# Side-chain substitutions in a nanobody against a *Rhizoctonia solani* DRBM protein

A site built from strand, helix and loop asks a binder to satisfy several kinds of chemistry at once. On the DRBM domain-containing protein of *Rhizoctonia solani*, the strands mixed tyrosines with polar side chains, a helix displayed methionine, glutamine and leucines, and an acidic tail carried a leucine and a phenylalanine. A nanobody had to cover the nonpolar groups without stranding their polar neighbours away from water.

Target sequence: MSTNFSVNPDDFVMKLNNLLQAKGKLNTLSWRETSSGPAHGPEWTISAYINNQEYGYGTHRTKQGARHQAARMALDQLALLDSIDEDDLQEFD

Starting nanobody: QLQLVESGGGLVQAGGSMRLSCAASRNSSRYTVGWHRQAPGKQRELVAKIFLVFKNYADSVKGRFTISRDNTKNTVYLQMNSLKVEDTAVYYCAARFPGEMDLYWGQGTQVTVSS

Backbone model:
């Protein structure tokens, strides 16, 4: 079956898994999940940890949405670590 | 509201070292935190910033300054080595949550490097 998780351009979780596997670091990836709010419709926060450091987090009404956001943020962090332009990184935005 | 308090500034001889602290009033681990400095008559400039694992430095301080974070103390540090007279400035820490417009500033701490 080609669910083709790896071919969906917006599947950031699969992109993160593939990138870390290519670097031989997939075994350092872990996910932490928490729910917030009392009992009336929790909001999920999911964090992606690589080598015990938080690389990304997401908060969403669904676990899938939160994990997607966390993976996107982790990919952004990894891209920043691989390529640095001082002018692009001088401001907070 | 997030409040930031800088400490650790003072007078130091050129070539010396100093560590600044930026203590946050609550958990700041997911904020971008930066150190800025302003010398008399000059524009405030970003010196270093940290977000999650990413750190970035102005060219003028690369190799001499190190930013770090202790999330158990809600504190961001700036270790300054090989200090030069031109590093003399008021140093401010600032923080922003990703996607938000508000930038929270500390009151600043004076660093004076004498030759």
């Amino acid at each position: 079956m080609s669910t083709n998780f790896s071919v969906n351009p917006d599947d950031f979780v699969m992109k993160l898994n593939n990138l870390l596997q290519a670097k031989g670091k997939l075994n350092t990836l872990s996910w932490r999940e928490t729910s917030s709010g009392p009992a009336h419709g929790p909001e999920w926060t999911i964090s992606a940890y690589i080598n015990n450091q938080e690389y990304g987090y997401g908060t969403h009404r669904t676990k899938q949405g939160a994990r997607h956001q966390a993976a996107r943020m982790a990919l952004d962090q990894l891209a920043l670590l691989d390529s640095i332009d001082e002018d692009d990184l001088q401001e907070f935005d | 509201q997030l409040q930031l308090v800088e400490s650790g500034g003072g007078l130091v001889q050129a070539g010396g070292s100093m560590r600044l602290s930026c203590a946050a009033s609550r958990n700041s681990s997911r904020y971008t935190v930066g150190w800025h400095r302003q010398a008399p008559g000059k524009q405030r400039e970003l010196v270093a910033k940290i977000f999650l694992v990413f750190k970035n430095y102005a060219d003028s301080v690369k190799g001499r300054f190190t930013i770090s974070r202790d999330n158990t103390k809600n504190t961001v540090y700036l270790q300054m080595n090989s200090l030069k007279v031109e590093d003399t400035a008021v140093y401010y820490c600032a923080a922003r949550f990703p996607g938000e417009m508000d930038l929270y500033w500390g009151q600043g701490t004076q660093v004076t490097v004498s030759s």

All structures and binding outcomes described here were computed, not measured. Each trial altered the reference, meaning the best design up to that point, and was compared with it. Numbering runs sequentially along each chain, without an antibody scheme, and substituted residues always belong to the binder.

## Trial 1: histidine in place of Arg30, serine in place of Met101

Arg30, in CDR1, formed a salt bridge with target Glu54, hydrogen-bonded to Ser47 and lay against Tyr57, whereas Met101, in CDR3, had no lasting contact. With histidine and serine in their places, the design ranked worse and was set aside. No reliable binding geometry emerged, and neither substitution could be blamed separately.

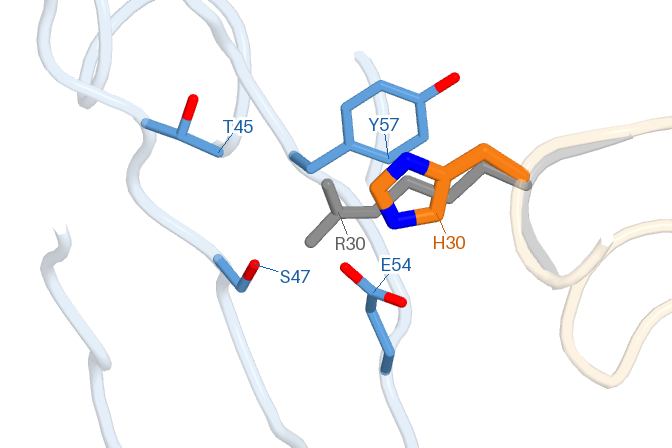
Histidine (orange) in place of Arg30 (gray), overlaid on the reference pose, with target Ser47, Glu54 and Tyr57 (blue). Each close-up shows one of several predicted models, with close polar atoms joined by dashes; the description keeps to bonds found in a majority of the models.

## Trial 2: tryptophan in place of Arg30, aspartate in place of Gly34

Tryptophan replaced the same arginine, and aspartate replaced Gly34, which grazed target Phe92. Predicted binding was sharply reduced. The complex could not be modelled with confidence; a lost salt bridge and a carboxylate beside an aromatic ring were both plausible costs.

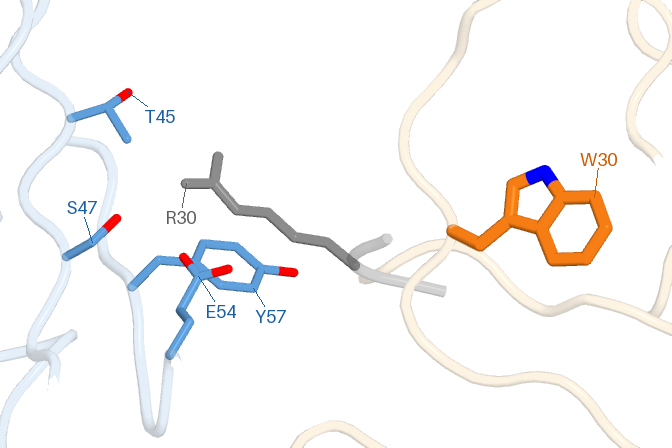
Tryptophan in place of Arg30, overlaid on the reference pose near target Ser47, Glu54 and Tyr57.

## Trial 3: glycine in place of Ala94

Glycine removed the methyl group of CDR3 Ala94, which lightly touched target Phe92. The ranking hardly moved, and alanine was kept. Glycine made similarly faint contact, suggesting that the methyl contributed little.

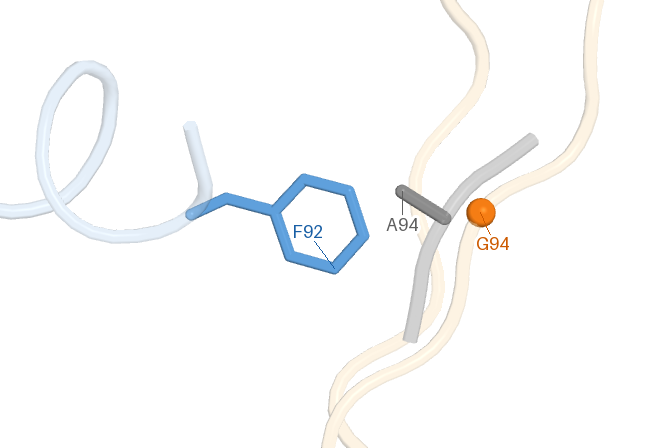
Glycine in place of Ala94, beside target Phe92.

## Trial 4: lysine in place of Arg30

Lysine preserved the positive charge that Arg30 had presented to target Ser47, Glu54 and Tyr57. The variant came out far behind in the prediction, with no dependable pose. Charge alone was apparently insufficient, perhaps because lysine lacks a flat group that can both hydrogen-bond and rest against a tyrosine.

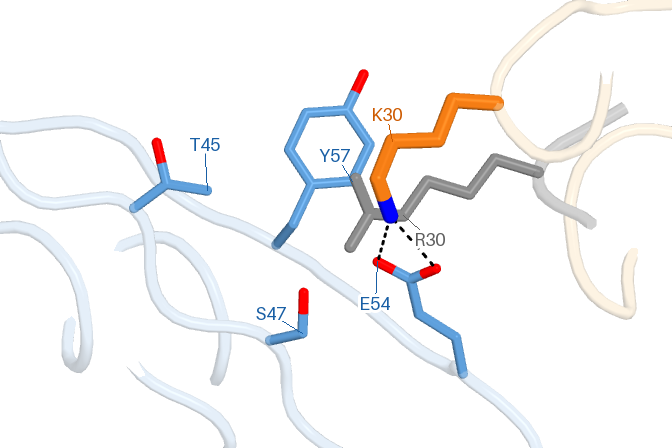
Lysine in place of Arg30, near target Ser47, Glu54 and Tyr57.

## Trial 5: threonine in place of Val53

Val53, in CDR2, nestled against target Gln53 and Tyr55, and threonine exchanged one of its methyl groups for a hydroxyl. The design ranked far worse and found no convincing placement. Because the two side chains are nearly the same shape, the likely penalty was burial of a polar group.

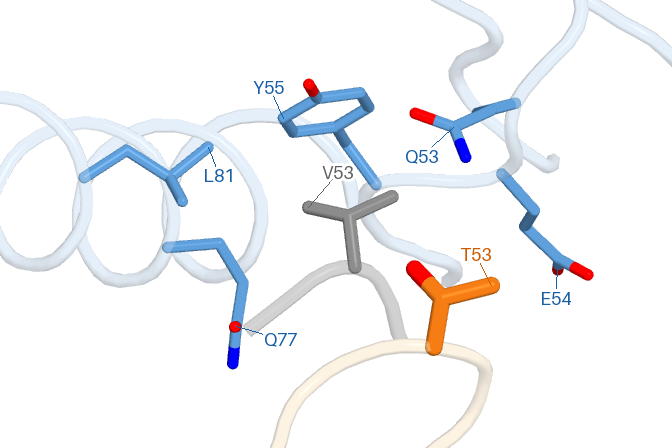
Threonine in place of Val53, among target Gln53, Tyr55, Gln77 and Leu81.

## Trial 6: alanine in place of Gly34

Alanine added a methyl group where Gly34 just reached target Phe92. This variant was expected to be a much weaker binder. Its contacts were uncertain, but glycine may have left room for the phenyl ring or allowed a necessary backbone conformation.

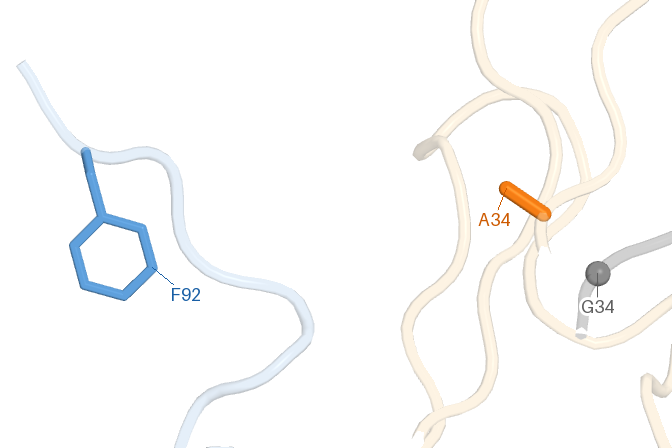
Alanine in place of Gly34, beside target Phe92.

## Trial 7: leucine in place of Arg30, asparagine in place of Thr32

Leucine replaced the arginine paired with target Glu54, while asparagine replaced Thr32, which leaned on target Phe92. Predicted binding fell steeply, and no trustworthy pose remained. Leucine's side chain cannot hydrogen-bond and asparagine is more polar than threonine, so either could have been responsible.

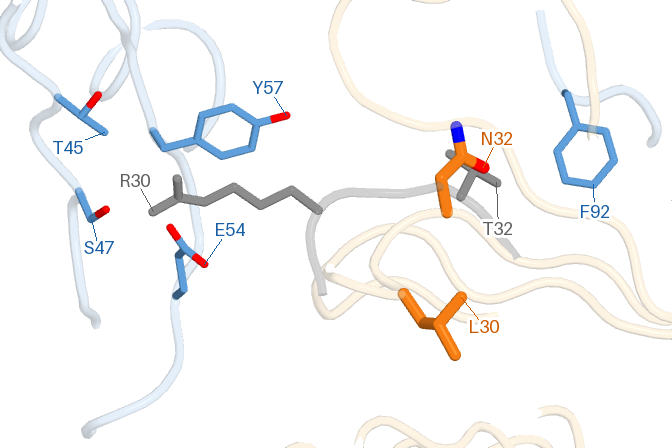
Leucine in place of Arg30 and asparagine in place of Thr32, overlaid on the reference pose with target Glu54, Tyr57 and Phe92.

## Trial 8: isoleucine in place of Gly34, glutamine in place of Phe51

Isoleucine brought bulk to the glycine position bordering target Phe92, and glutamine replaced the CDR2 ring that met target Gln77. The pair ranked far worse, leaving the starting design as the reference. Without a reliable model, crowding at position 34 and lost nonpolar surface at position 51 remained conjectures.

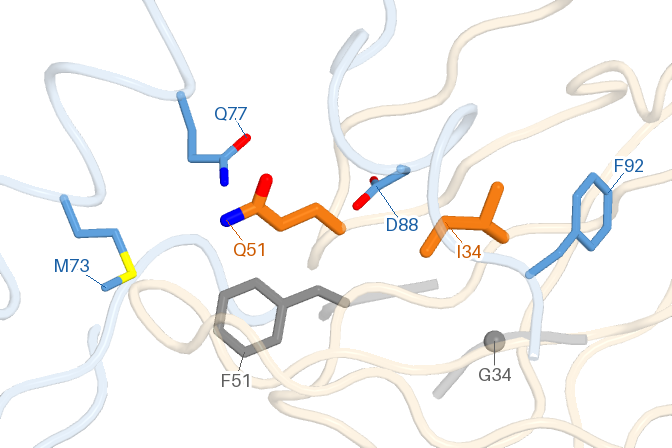
Isoleucine in place of Gly34 and glutamine in place of Phe51, with target Met73, Gln77 and Phe92.

## Trial 9: asparagine in place of Tyr57

The binder's own Tyr57, in CDR2, had no consistent contact with the target. With asparagine there, the design came out ahead in the prediction and became the reference. Asn57 only brushed target Leu89, too little to explain the gain.

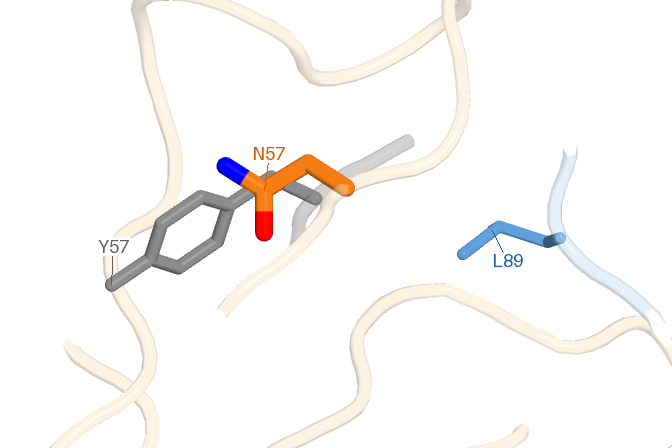
Asparagine in place of binder Tyr57, near target Leu89.

## Trial 10: valine in place of Phe54, tryptophan in place of Pro98

Valine replaced Phe54, which rested on target Leu80 and hydrogen-bonded through its backbone to Gln77. Tryptophan replaced Pro98, which skimmed target Tyr57. Predicted binding was essentially unchanged, and neither was adopted. Val54 kept the hydrogen bond and contacted Gln77, Leu80 and Leu81, while Trp98 reached target Met73. The substitutions may each have been neutral or may have offset one another.

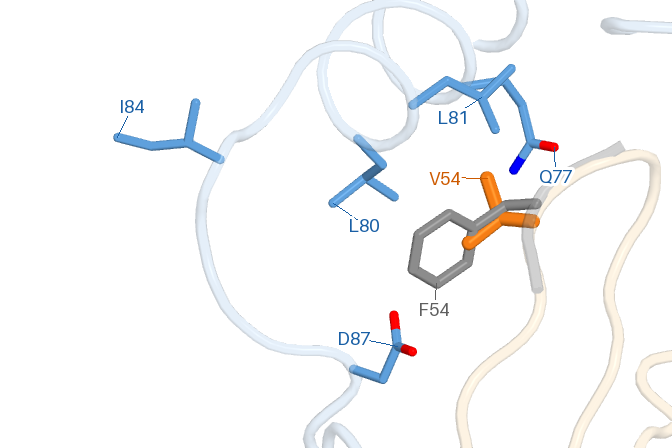
Valine in place of Phe54, facing target Gln77, Leu80 and Leu81.

## Trial 11: histidine in place of Arg30, isoleucine in place of Phe54

Histidine again replaced the arginine that engaged target Ser47, Glu54 and Tyr57, this time with isoleucine replacing the phenylalanine on target Leu80. The design ranked better, and both substitutions were carried forward.

His30 hydrogen-bonded to Glu54 and lay against Tyr57, as suits a flat, polar ring, while Ile54 spread across target Gln77, Leu80 and Leu81. The salt bridge, the Ser47 bond and the backbone hydrogen bonds of both positions disappeared, as did binder Phe97's contact with target Tyr57. A closer fit to the helix may have outweighed those losses. Histidine's own effect remained unresolved, since its partner substitution and the reference both differed from trial 1.

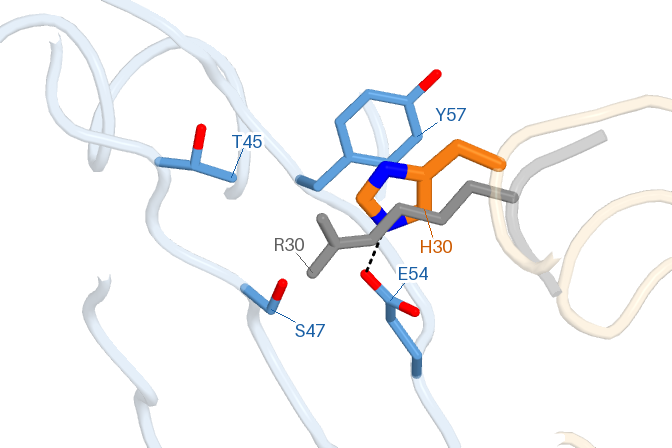
Histidine in place of Arg30, with target Ser47, Glu54 and Tyr57.

## Trial 12: leucine in place of Phe51, isoleucine in place of Val53

Phe51 now touched target Tyr57 and Met73, and Val53 sat among target Gln53, Tyr55, Gln77 and Leu81, its backbone bonded to Gln77. With leucine and isoleucine, respectively, predicted binding was greatly reduced and the pose became uncertain. Both substitutions preserved nonpolar character, which pointed to shape as the constraint at one or both positions.

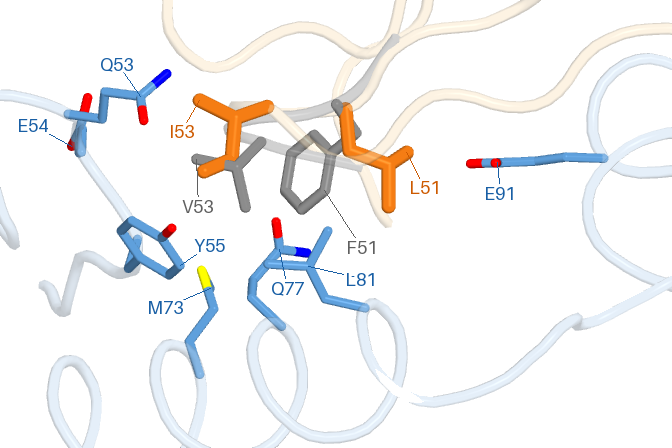
Leucine in place of Phe51 and isoleucine in place of Val53, overlaid on the reference pose with target Tyr55, Met73, Gln77 and Leu81.

## Trial 13: aspartate in place of Asn56, tyrosine in place of Asn57

Aspartate replaced Asn56, which lay against target Leu89, and tyrosine returned to position 57 at the fringe of that leucine. The variant ranked about level, so the reference stood. Both contacts persisted, suggesting that this edge tolerated changes in charge and size.

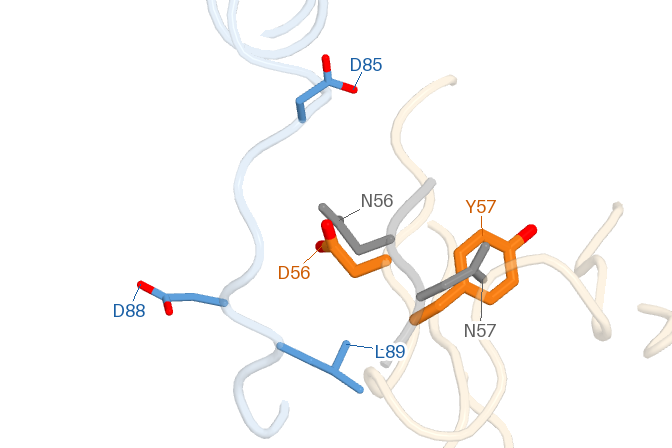
Aspartate in place of Asn56 and tyrosine in place of Asn57, near target Asp85, Asp88 and Leu89.

## Trial 14: leucine in place of Phe51, tyrosine in place of Leu103

Leucine again replaced the ring touching target Tyr57 and Met73, and tyrosine replaced CDR3 Leu103, a neighbour of target Phe92. The design fell far behind in the prediction, without a credible pose. Every variant lacking Phe51 had fared badly, hinting that its ring mattered, although each carried another substitution.

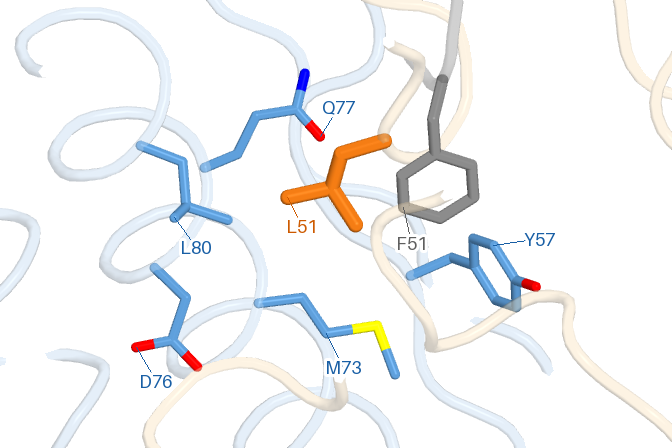
Leucine in place of Phe51, near target Tyr57, Met73 and Gln77.

## Trial 15: threonine in place of His30, leucine in place of Pro98

Threonine replaced the histidine that joined target Glu54 and Tyr57, and leucine replaced the proline at the margin of that tyrosine. A much weaker binder was predicted, with no settled geometry. Threonine may have been too short to reach both partners, or losing proline may have loosened CDR3.

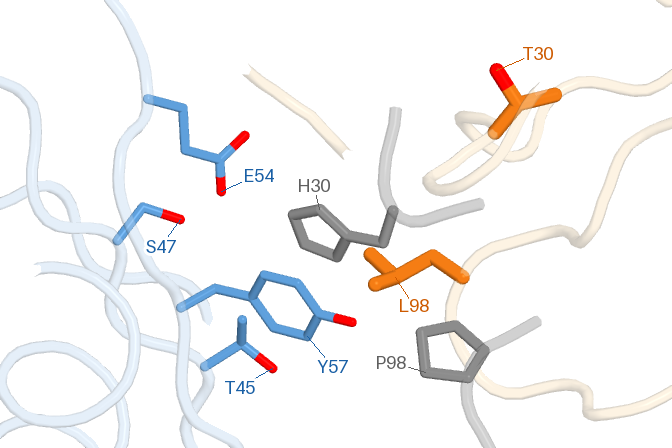
Threonine in place of His30 and leucine in place of Pro98, overlaid on the reference pose with target Glu54 and Tyr57.

## Trial 16: isoleucine in place of Ser28, valine in place of Ile54

Isoleucine replaced CDR1 Ser28, which had no stable contact, and valine shortened Ile54, which covered target Gln77, Leu80 and Leu81. Predicted binding was improved, and this design became the reference. Ile28 likewise found no steady partner, while Val54 kept the helix contacts and restored the backbone hydrogen bond to Gln77. Valine may have let the loop sit closer, but an indirect effect of Ile28 could not be excluded.

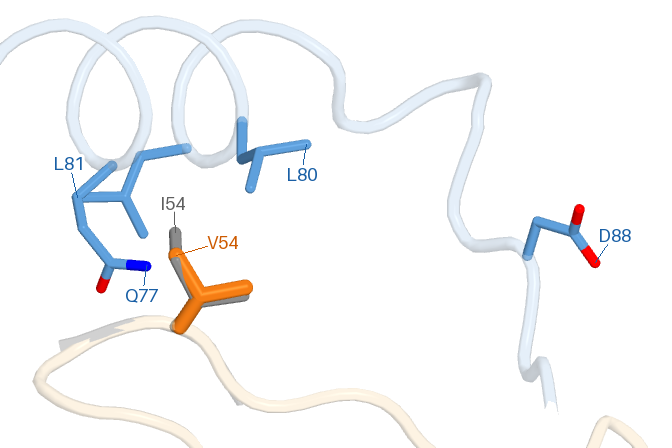
Valine in place of Ile54, facing target Gln77, Leu80 and Leu81.

## Trial 17: serine in place of Thr32, leucine in place of Val54

Serine removed a methyl group from Thr32, beside target Phe92, and leucine enlarged Val54 on the target helix. The variant ranked worse and was not kept. Its pose shifted: Ser32 lost Phe92, and Leu54 retained the helix contacts without the backbone hydrogen bond. Binder His36 also parted from Phe92, and binder Leu46 and Lys49 from target Leu89, suggesting a loosened hold on the tail.

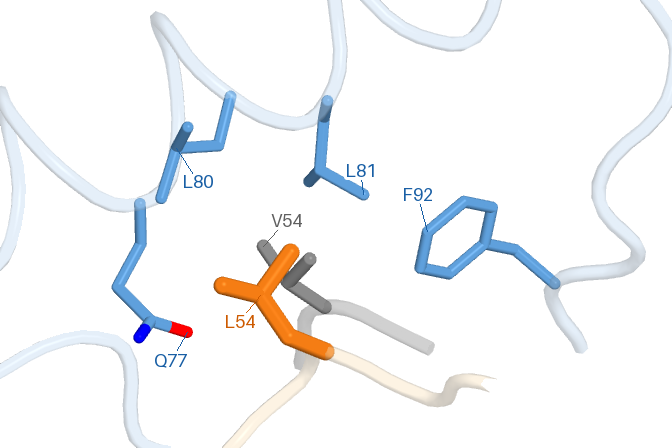
Leucine in place of Val54, with target Gln77, Leu80, Leu81 and Phe92.

## Trial 18: tyrosine in place of Asn57

Tyrosine alone was restored where Asn57 grazed target Leu89. The prediction showed no appreciable difference, and asparagine stayed. Tyrosine made the same marginal contact, so the advantage seen in trial 9 seemed to depend on the surrounding sequence.

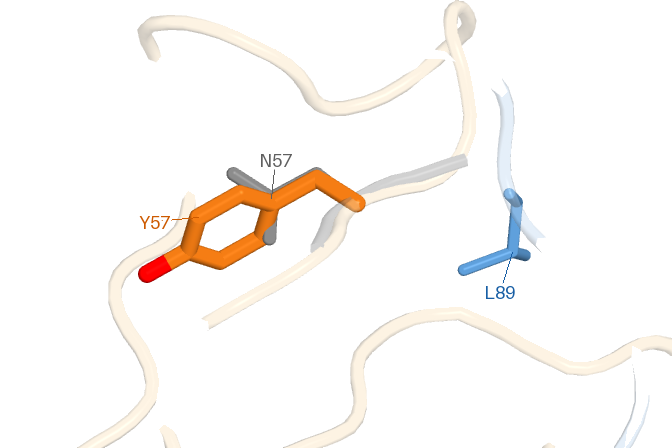
Tyrosine in place of Asn57, near target Leu89.

## Trial 19: leucine in place of Val54

Leucine was the sole substitution, replacing the valine that met target Gln77, Leu80 and Leu81. The design came out behind in the prediction, and valine was retained. Leu54 touched the same residues but lacked the backbone hydrogen bond to Gln77. Its longer side chain, branched farther from the backbone, probably fitted the helix less well.

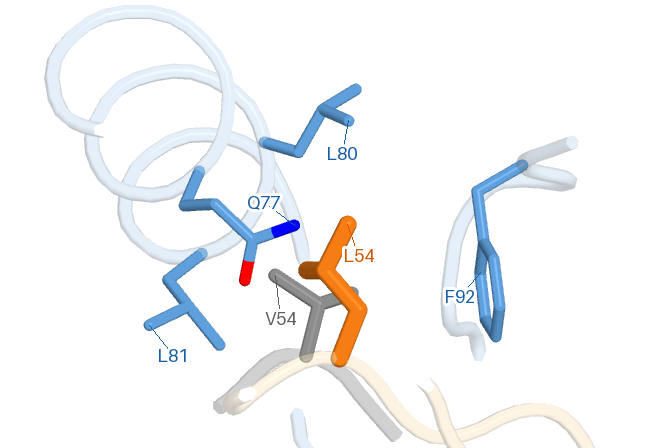
Leucine in place of Val54, shown with target Gln77, Leu80, Leu81 and Phe92.

## The resulting design

The best design came from trial 16 and ranked far better than the start. It carried isoleucine in place of Ser28, histidine in place of Arg30, valine in place of Phe54 and asparagine in place of Tyr57. Its interface was predicted with moderate confidence.

Final nanobody: QLQLVESGGGLVQAGGSMRLSCAASRNISHYTVGWHRQAPGKQRELVAKIFLVVKNNADSVKGRFTISRDNTKNTVYLQMNSLKVEDTAVYYCAARFPGEMDLYWGQGTQVTVSS

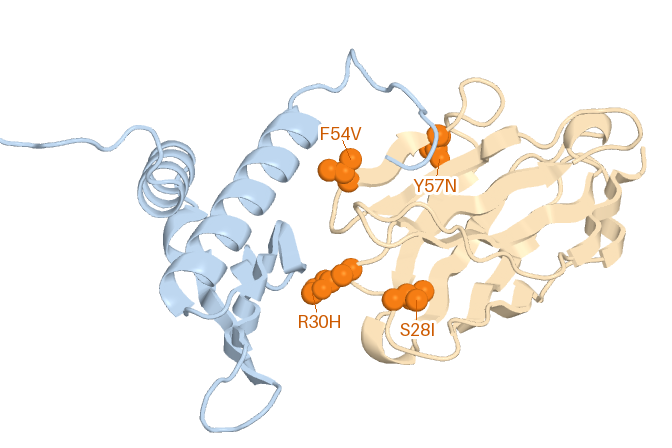
The final complex, with the target pale blue, the binder pale orange and side chains that differ from the start as orange spheres.

## What the target asked of a binder

Where the target's strands met its helix, the predictions favored a precisely shaped, nonpolar CDR2. Binder Phe51 and Leu52 covered target Met73, Val53 lay between target Tyr55 and Leu81, and Val54 met target Leu80 and Leu81, with both valine backbones hydrogen-bonded to target Gln77. Compact, beta-branched residues at position 54 accompanied gains, though only in paired substitutions. Leucine there and threonine at position 53 were each disfavored on their own.

Opposite target Glu54 and Tyr57, the favored designs had a flat, hydrogen-bonding side chain at position 30, either histidine or arginine. Lysine did not serve, and tryptophan, leucine and threonine appeared only in pairs that ranked far worse.

In the tail, target Phe92 was surrounded by binder Thr32, His36, Leu46, Lys49, Ala94, Arg96 and Leu103, while binder Asn56 touched target Leu89 and hydrogen-bonded to Asp87. The predictions favored preserving this lining and keeping glycine at position 34. Across the site, seemingly conservative substitutions deserved caution, since a single methyl or hydroxyl group could greatly reduce predicted binding.